A patch rich in arginine poses an awkward problem for a binder. The charged ends of those side chains call for acidic partners, yet between them lie small greasy surfaces that reward close, apolar packing. A good binder has to serve both needs at once, often with neighbouring residues on the same helix. That is the situation on this DUF1273 domain-containing protein from Butyricicoccus pullicaecorum, faced here by a 74-residue minibinder built mainly from three helices.

Target sequence: MKQKICFMIGHRDTEETVYPALQRAVRQHVAEYGVNEFVVGRYGQFDRLAAHAVRCVKEEYPQVILTLLQPYYAEKPSSIQTDLFDHIWYPSQMEHVPYRFAIVRANRCAVEHADHLIAYVHRTPSQAGALLAYARRRETQGKMIVFSLTDFLL

Starting binder: QLDFDEMSYEELKQLLYELVGEDGDEELFELFGFLDDFFDDGYYGHRYENEDEARREFREFMAAFKRAYRRKNQ

Predicted starting complex, target first:
């Protein structure tokens, strides 16, 4: 089975009204692009909605894997609902990263690892916006395909 | 020419955001992430418990940013 990975980013205060579009985007990436693994964070509302959207789509496409991006090795495992995720990924590049930068570095690693990005960015300056800009540069280099969720909300 | 010590948080954040967007430099990206988190009590879950620690980290941030800026602009 050829691995095709999609990372998902958005604002930590993302409104729940985004969820129907987010679920449609996830389904589209599975059905039309052959994505079989989604990587999500665990910090904020977008990440919560994204994980939920992938779990719903997994009911229809059971081959899909949901992976939690974890920026900290010594994270408190009891604070994570591990039964909601198939895998937990701690990027090897994190071993020398100061604690303050761990999430930022992990997100950048996730972009670099992904074949696809689903992004919800409607305000800048923001970390989600910076990640999206980085991903767009990688897209122009032919390294990944970027999907902006704001296109579905129109 | 820029006086970074006179810039507002929003001006500094905007400048750093633009610099990150231009070349995707990892150091600038991390500096932006630090700045974005510092004044909003951190989405990433960490408040400084100690004002001296917060001031020290901000001074280190400013020093690192000034060095990175000079490096990028020769």

The structures here are computed, and so is every effect on binding: each comes from a prediction model, and none has been measured in a laboratory.

On the target, the arginines are R100, R105, R108 and R137 in helices, with R12 in a loop. The apolar surface comes from F101, I103, V104, A130, L131, A133 and Y134, and a loop of T124, P125 and S126 borders it. In the starting design, binder helix 1 lays K13 and Y17 along that loop. Helix 2 brings F29 and F32 to the apolar surface and E26 and E30 to R105. On helix 3, E57 pairs with R100. Each step below changes one or two binder residues and is compared with the working design, meaning the best one so far.

Step 1 combines D25→E and E30→N. D25 sits in the loop between helices 1 and 2 and makes only slight contact with the target's R108. E30, on helix 2, packs against F101 and forms a salt bridge with R105. The pair underperforms in silico by a wide margin, and the model no longer places the binder on the target with any confidence, so there are no new contacts to compare. Asparagine carries no charge and cannot keep the salt bridge to R105, which may be part of the trouble, though the share of D25→E is unknown. The working design stays as it was.

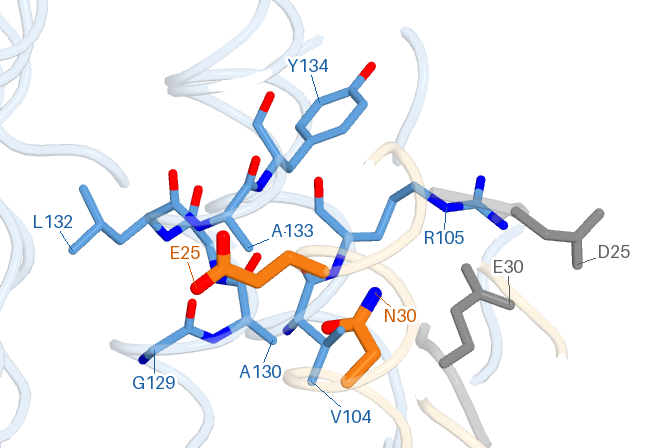
D25→E and E30→N laid onto the earlier design's pose, near target residues V104, R105 and L131, with the old side chains gray, the new ones orange and the target's residues blue. Only one of the repeated predictions is pictured each time, with dashes for its possible hydrogen bonds; a bond that most other predictions lack is treated as absent in the text.

Step 2 pairs D25→E with a different partner, E57→A. E57 is on helix 3, where it forms a salt bridge with the target's R100. The predicted effect is strongly negative, again without a trustworthy placement of the binder. Alanine has no charge to offer R100, a likely handicap, but D25→E is present here too and the two cannot be separated. Neither substitution is kept.

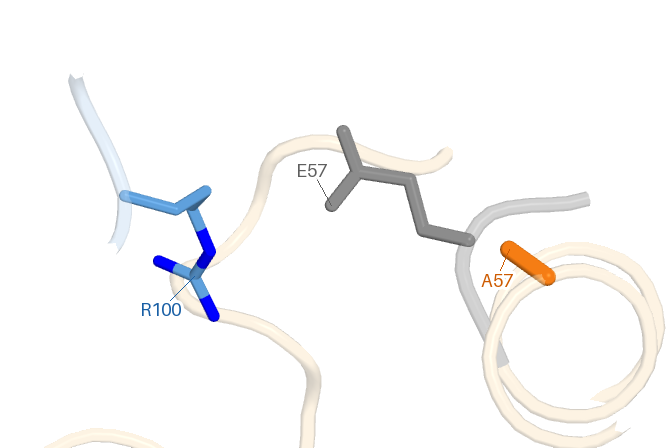
E57→A laid onto the earlier design's pose, beside the target's R100.

Step 3 is a single substitution, D23→A, in the same loop between helices 1 and 2. D23 lies at the edge of the interface, in light contact with the target's R137. The modelled interaction gets much weaker, and the binder loses its well-defined position. Removing a negative charge close to an arginine is a plausible cause, although so light a contact hardly accounts for so large a drop. D23 remains in the working design.

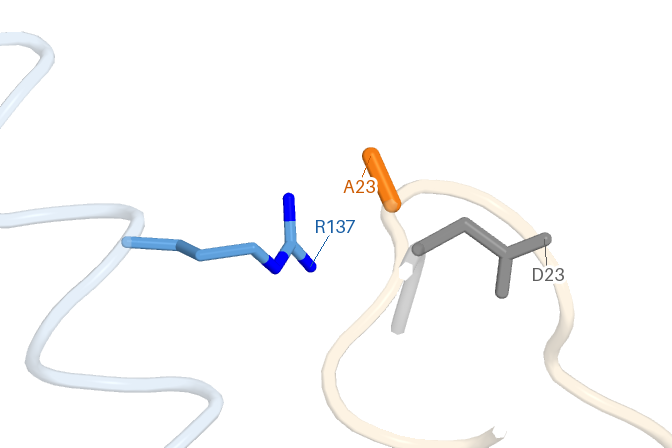
D23→A beside the target's R137.

Step 4 brings F29→I together with H46→F. F29, in helix 2, packs against V104, R108, A130 and L131, a central piece of the apolar contact. H46 is in a loop and has no lasting contact with the target. This double change falls far behind the working design in the predictions, with no reliable pose to inspect. Isoleucine is smaller than phenylalanine and lacks its aromatic ring, so it may cover this surface less well; what H46→F adds is unclear. Both original residues stay.

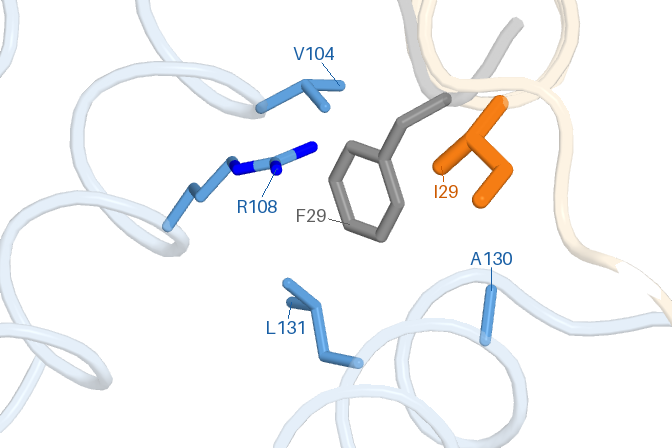
F29→I near the target's V104, R108, A130 and L131.

Step 5 is E22→K, near the end of helix 1. E22 makes no lasting contact with the target. The variant outperforms the working design in silico. K22 now brushes R137, while Y17 adds a contact with S126 and F29 one with Y134. In exchange, the backbone of G24 gives up a hydrogen bond to R108, E26 no longer packs on R108, and F29 loses V104. A lysine beside an arginine is not an obvious attraction, and these mixed contacts don't explain the gain. K22 joins the working design.

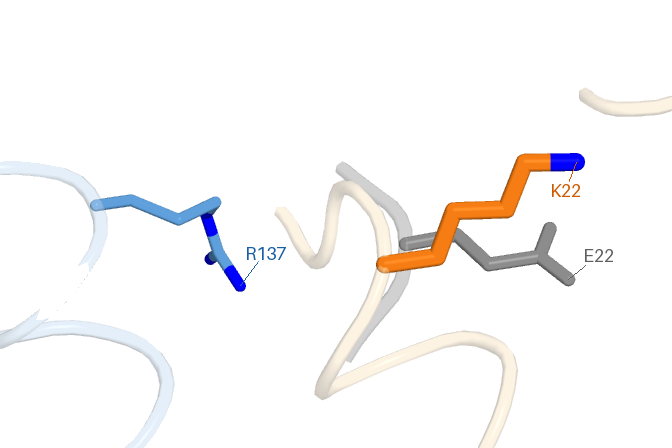
E22→K beside the target's R137.

Step 6 changes two helix 2 residues, E26→I and F32→W. E26 packs on R105 and forms a salt bridge with it, while F32 packs against P125, S126, Q127 and A130. The outcome is a large predicted loss, and the binder has no dependable position on the target. Isoleucine cannot form a salt bridge with R105, which may well hurt. Whether the bulkier tryptophan also does harm cannot be told from this pair. E26 and F32 are retained.

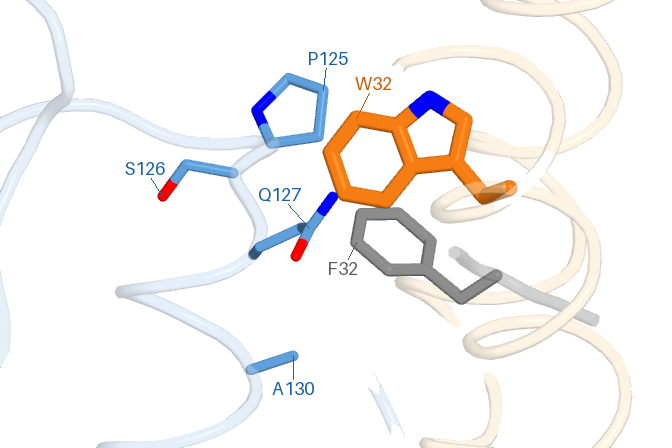
F32→W near the target's P125, S126, Q127 and A130.

Step 7 is Y17→F, which removes a single hydroxyl group from helix 1. Y17 packs against T124, P125, S126, G129 and A130. The predicted effect is negative, though nothing like a collapse. F17 keeps every one of those contacts except S126. Elsewhere, G24's backbone hydrogen bond to R108 returns, E26 packs on R108 instead of R105, and F29 regains V104 but loses Y134. The missing hydroxyl may matter beside the polar S126, but the other shifts leave that open. Y17 stays.

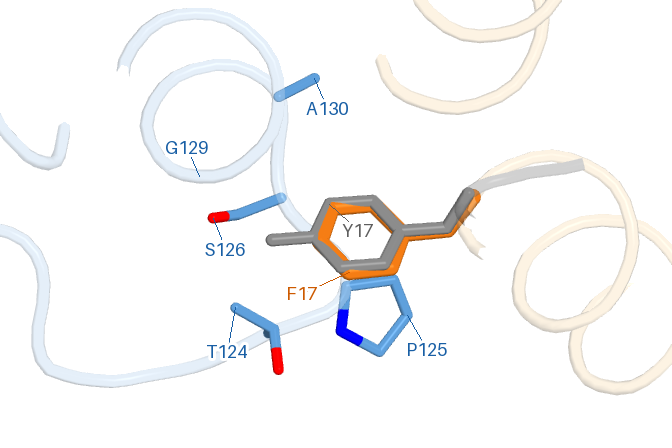
Y17→F near the target's T124, P125, S126, G129 and A130.

Step 8 joins G21→V, late in helix 1, with H46→K in the distant loop. G21 has no side chain to offer, but its backbone forms a hydrogen bond to R137. H46 still has no lasting contact. Together the two outperform the working design in silico. V21 keeps the backbone hydrogen bond and adds packing on A133, whereas K46 touches nothing steadily. G24's backbone bonds to R108 again, and F32 loses A130. A small apolar side chain suits an alanine surface, so V21 offers the more visible reason, but the pair was not split. Both substitutions are carried forward.

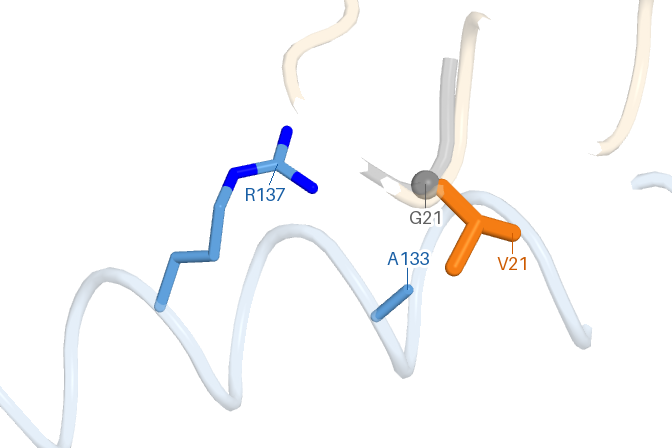
G21→V near the target's A133 and R137.

Step 9 is G33→Y, in the middle of helix 2. G33 only grazes V104 and Q127. The modelled interaction gets stronger. Y33 packs properly on both residues and forms a hydrogen bond with N107, and nearby D37 gains a hydrogen bond with Q127. The backbone hydrogen bond from G24 to R108 is lost once more. Tyrosine probably fits because it offers an aromatic ring to an apolar residue and a hydroxyl to a polar one. Y33 becomes part of the working design.

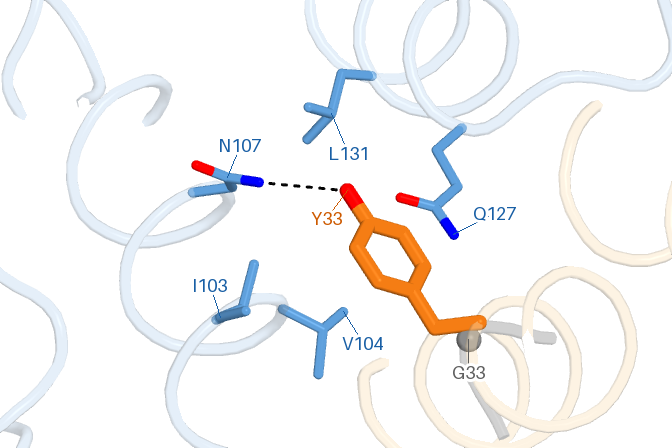
G33→Y near the target's I103, V104, N107, Q127 and L131.

Step 10 is R47→Y, in the loop after helix 2. R47 has no steady contact with the target. In the predictions the variant is level with the working design. Y47 makes no steady contact either, although Y33 now also packs on I103 and D40 forms a salt bridge with R12. Those additions bring no visible benefit, and the contacts don't say why. R47 stays in place.

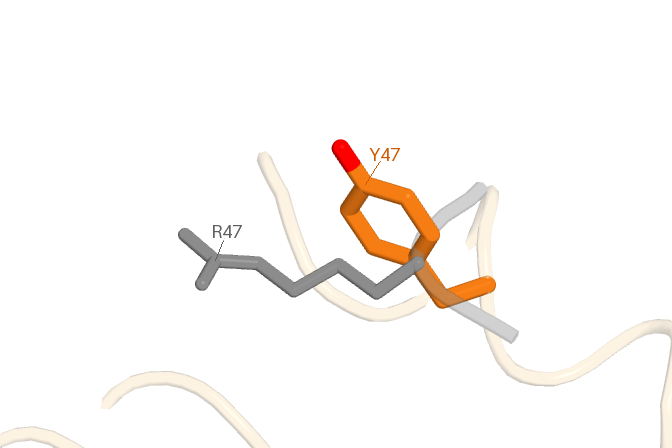
R47→Y, with no target residue close enough to be drawn.

Step 11 returns to the loop between helices 1 and 2 with D23→E. D23 touches R137 lightly, as before. This time the predicted binding is essentially unchanged. E23 keeps the same light contact; G24's backbone bonds to R108, E30 reaches V104 and F34 reaches R100. Aspartate and glutamate share a negative charge, which may be why this swap is tolerated where alanine was not. The working design keeps D23.

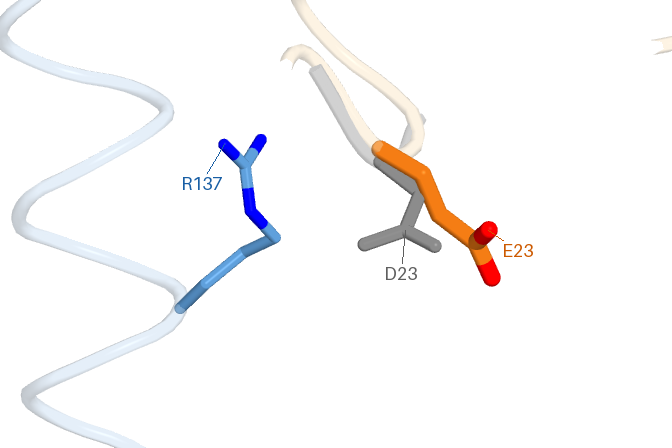
D23→E beside the target's R137.

Step 12 combines G24→Y and E30→D. G24, in the loop before helix 2, forms a backbone hydrogen bond to R137. E30 packs on F101 and holds its salt bridge with R105. The pair underperforms in silico, even though it looks busier. Y24 packs on R108 and Y134 and forms a hydrogen bond with R108, while D30 forms salt bridges with both R105 and R108. E26 also pairs with R108, but no longer packs on R105; Q14 gains P125 and F32 regains A130. Against that, V20 loses its packing on A130, and both V20 and residue 24 lose hydrogen bonds to R137. Less hydrogen bonding to R137 may outweigh the new contacts. Neither substitution is adopted.

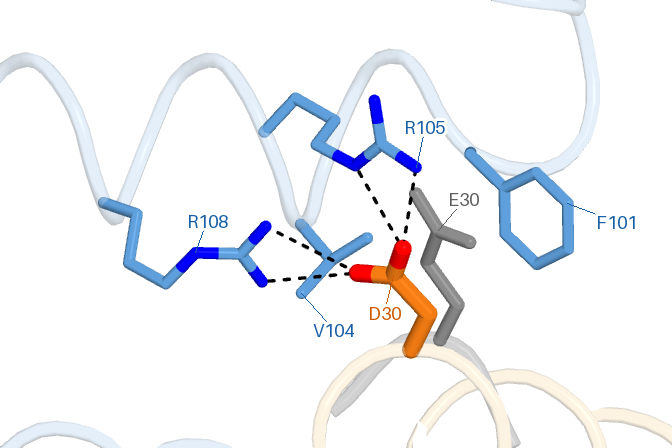
E30→D near the target's F101, V104, R105 and R108.

Step 13 tries Y17→F again, now alongside D25→S. Y17 still packs on T124, P125, S126, G129 and A130, and D25 still makes slight contact with R108. The predictions show no real difference from the working design. F17 again misses only S126, and S25 touches R108 as lightly as D25 did. The backbones of V20 and G24 let go of R137, but K22's backbone bonds to it and G24's turns to R108. Q14 gains P125, and E30 loses its salt bridge with R105. The hydroxyl of Y17 therefore looks helpful in one setting and dispensable in another. The working design is unchanged.

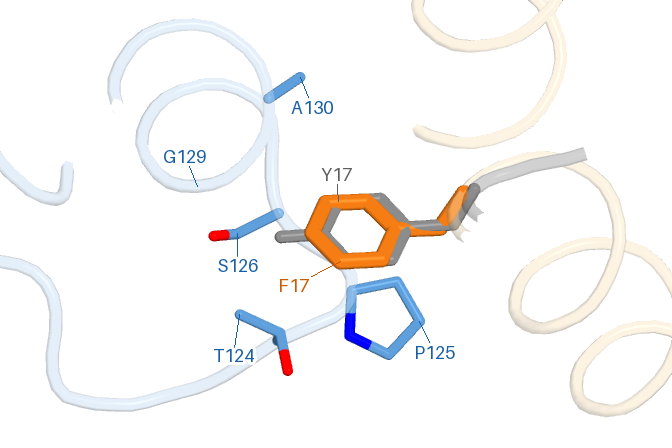
Y17→F near the target's T124, P125, S126, G129 and A130.

Step 14 tests E30→D by itself. E30 packs on F101 and pairs with R105. The predicted effect is neutral, and D30 keeps both interactions. The shared negative charge is the likely reason. This also shifts suspicion for step 12 towards G24→Y, or towards the combination. E30 stays.

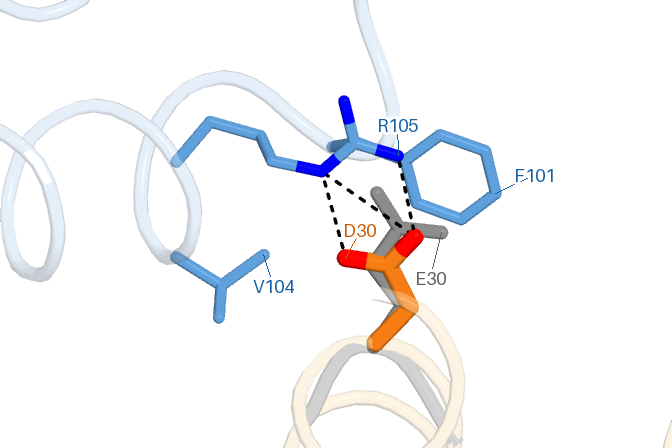
E30→D near the target's F101, V104 and R105.

Step 15 is Q14→K, on helix 1. Q14 sits at the margin, just reaching P125. The variant performs on a par with the working design. K14 reaches P125 just as lightly, F34 gains R100, and E30 loses its salt bridge with R105. A polar residue replaces another at the edge of the site, so a small effect is reasonable. Q14 is kept.

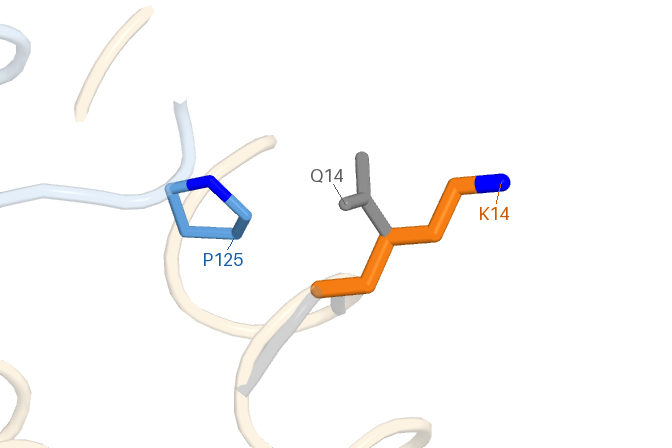
Q14→K beside the target's P125.

Step 16 is A64→S, on helix 3. A64 has no steady contact with the target. Predicted binding holds steady, and S64 makes no steady contact either. A small change away from the interface would be expected to do little. A64 remains.

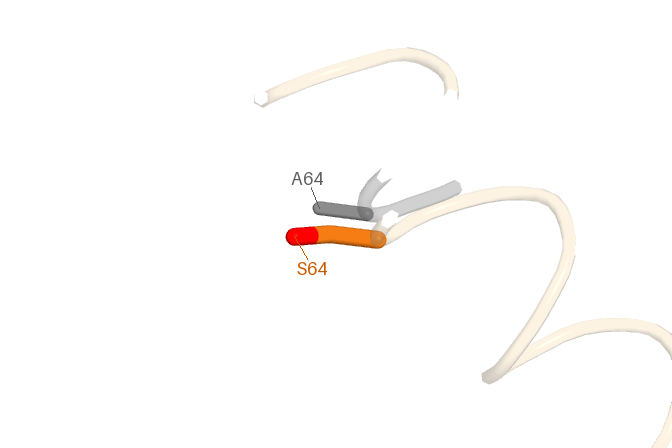
A64→S, with no target residue close enough to be drawn.

The best design overall is therefore the one reached at step 9, carrying G21→V, E22→K, G33→Y and H46→K. It outperforms the starting design in silico by a large margin, with a confidently predicted interface.

Final binder: QLDFDEMSYEELKQLLYELVVKDGDEELFELFYFLDDFFDDGYYGKRYENEDEARREFREFMAAFKRAYRRKNQ

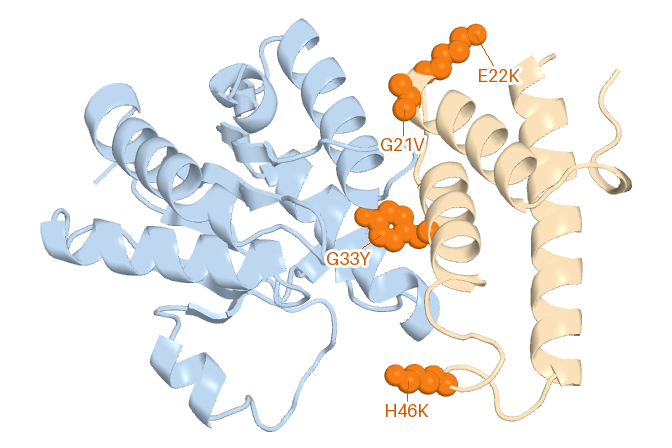
The whole final complex, with the target pale blue, the binder pale orange and the side chains that differ from the start shown as orange spheres.

What the predictions favor for this target is an acidic binder with well-placed aromatic residues. Carboxylates belong opposite the arginines: E26 and E30 at R105, E57 at R100, and a negative charge at position 23 near R137. Aspartate serves as well as glutamate at position 30, and glutamate as well as aspartate at 23. The E30 salt bridge can disappear from the model without a predicted loss, so the case for it is suggestive, and the evidence at 26, 30 and 57 comes from losses in paired changes.

The apolar surface favors large aromatic side chains at 29 and 32, though those positions too were tested only in pairs. Position 33 has the clearest support: a tyrosine there packs on V104 and Q127 and bonds to N107. At 17, a ring that covers P125 and A130 seems useful, with tyrosine the safer choice over phenylalanine. Position 21 appears to suit a small apolar residue against A133, with its backbone bonded to R137, and lysine at 22 is favored for reasons the contacts don't reveal.

The things to avoid are uncharged residues in place of the acids facing arginines, a smaller aliphatic residue at 29, and, more tentatively, a bulky side chain at 24, where extra contacts came with the loss of hydrogen bonds to R137. More contacts did not reliably mean a better prediction.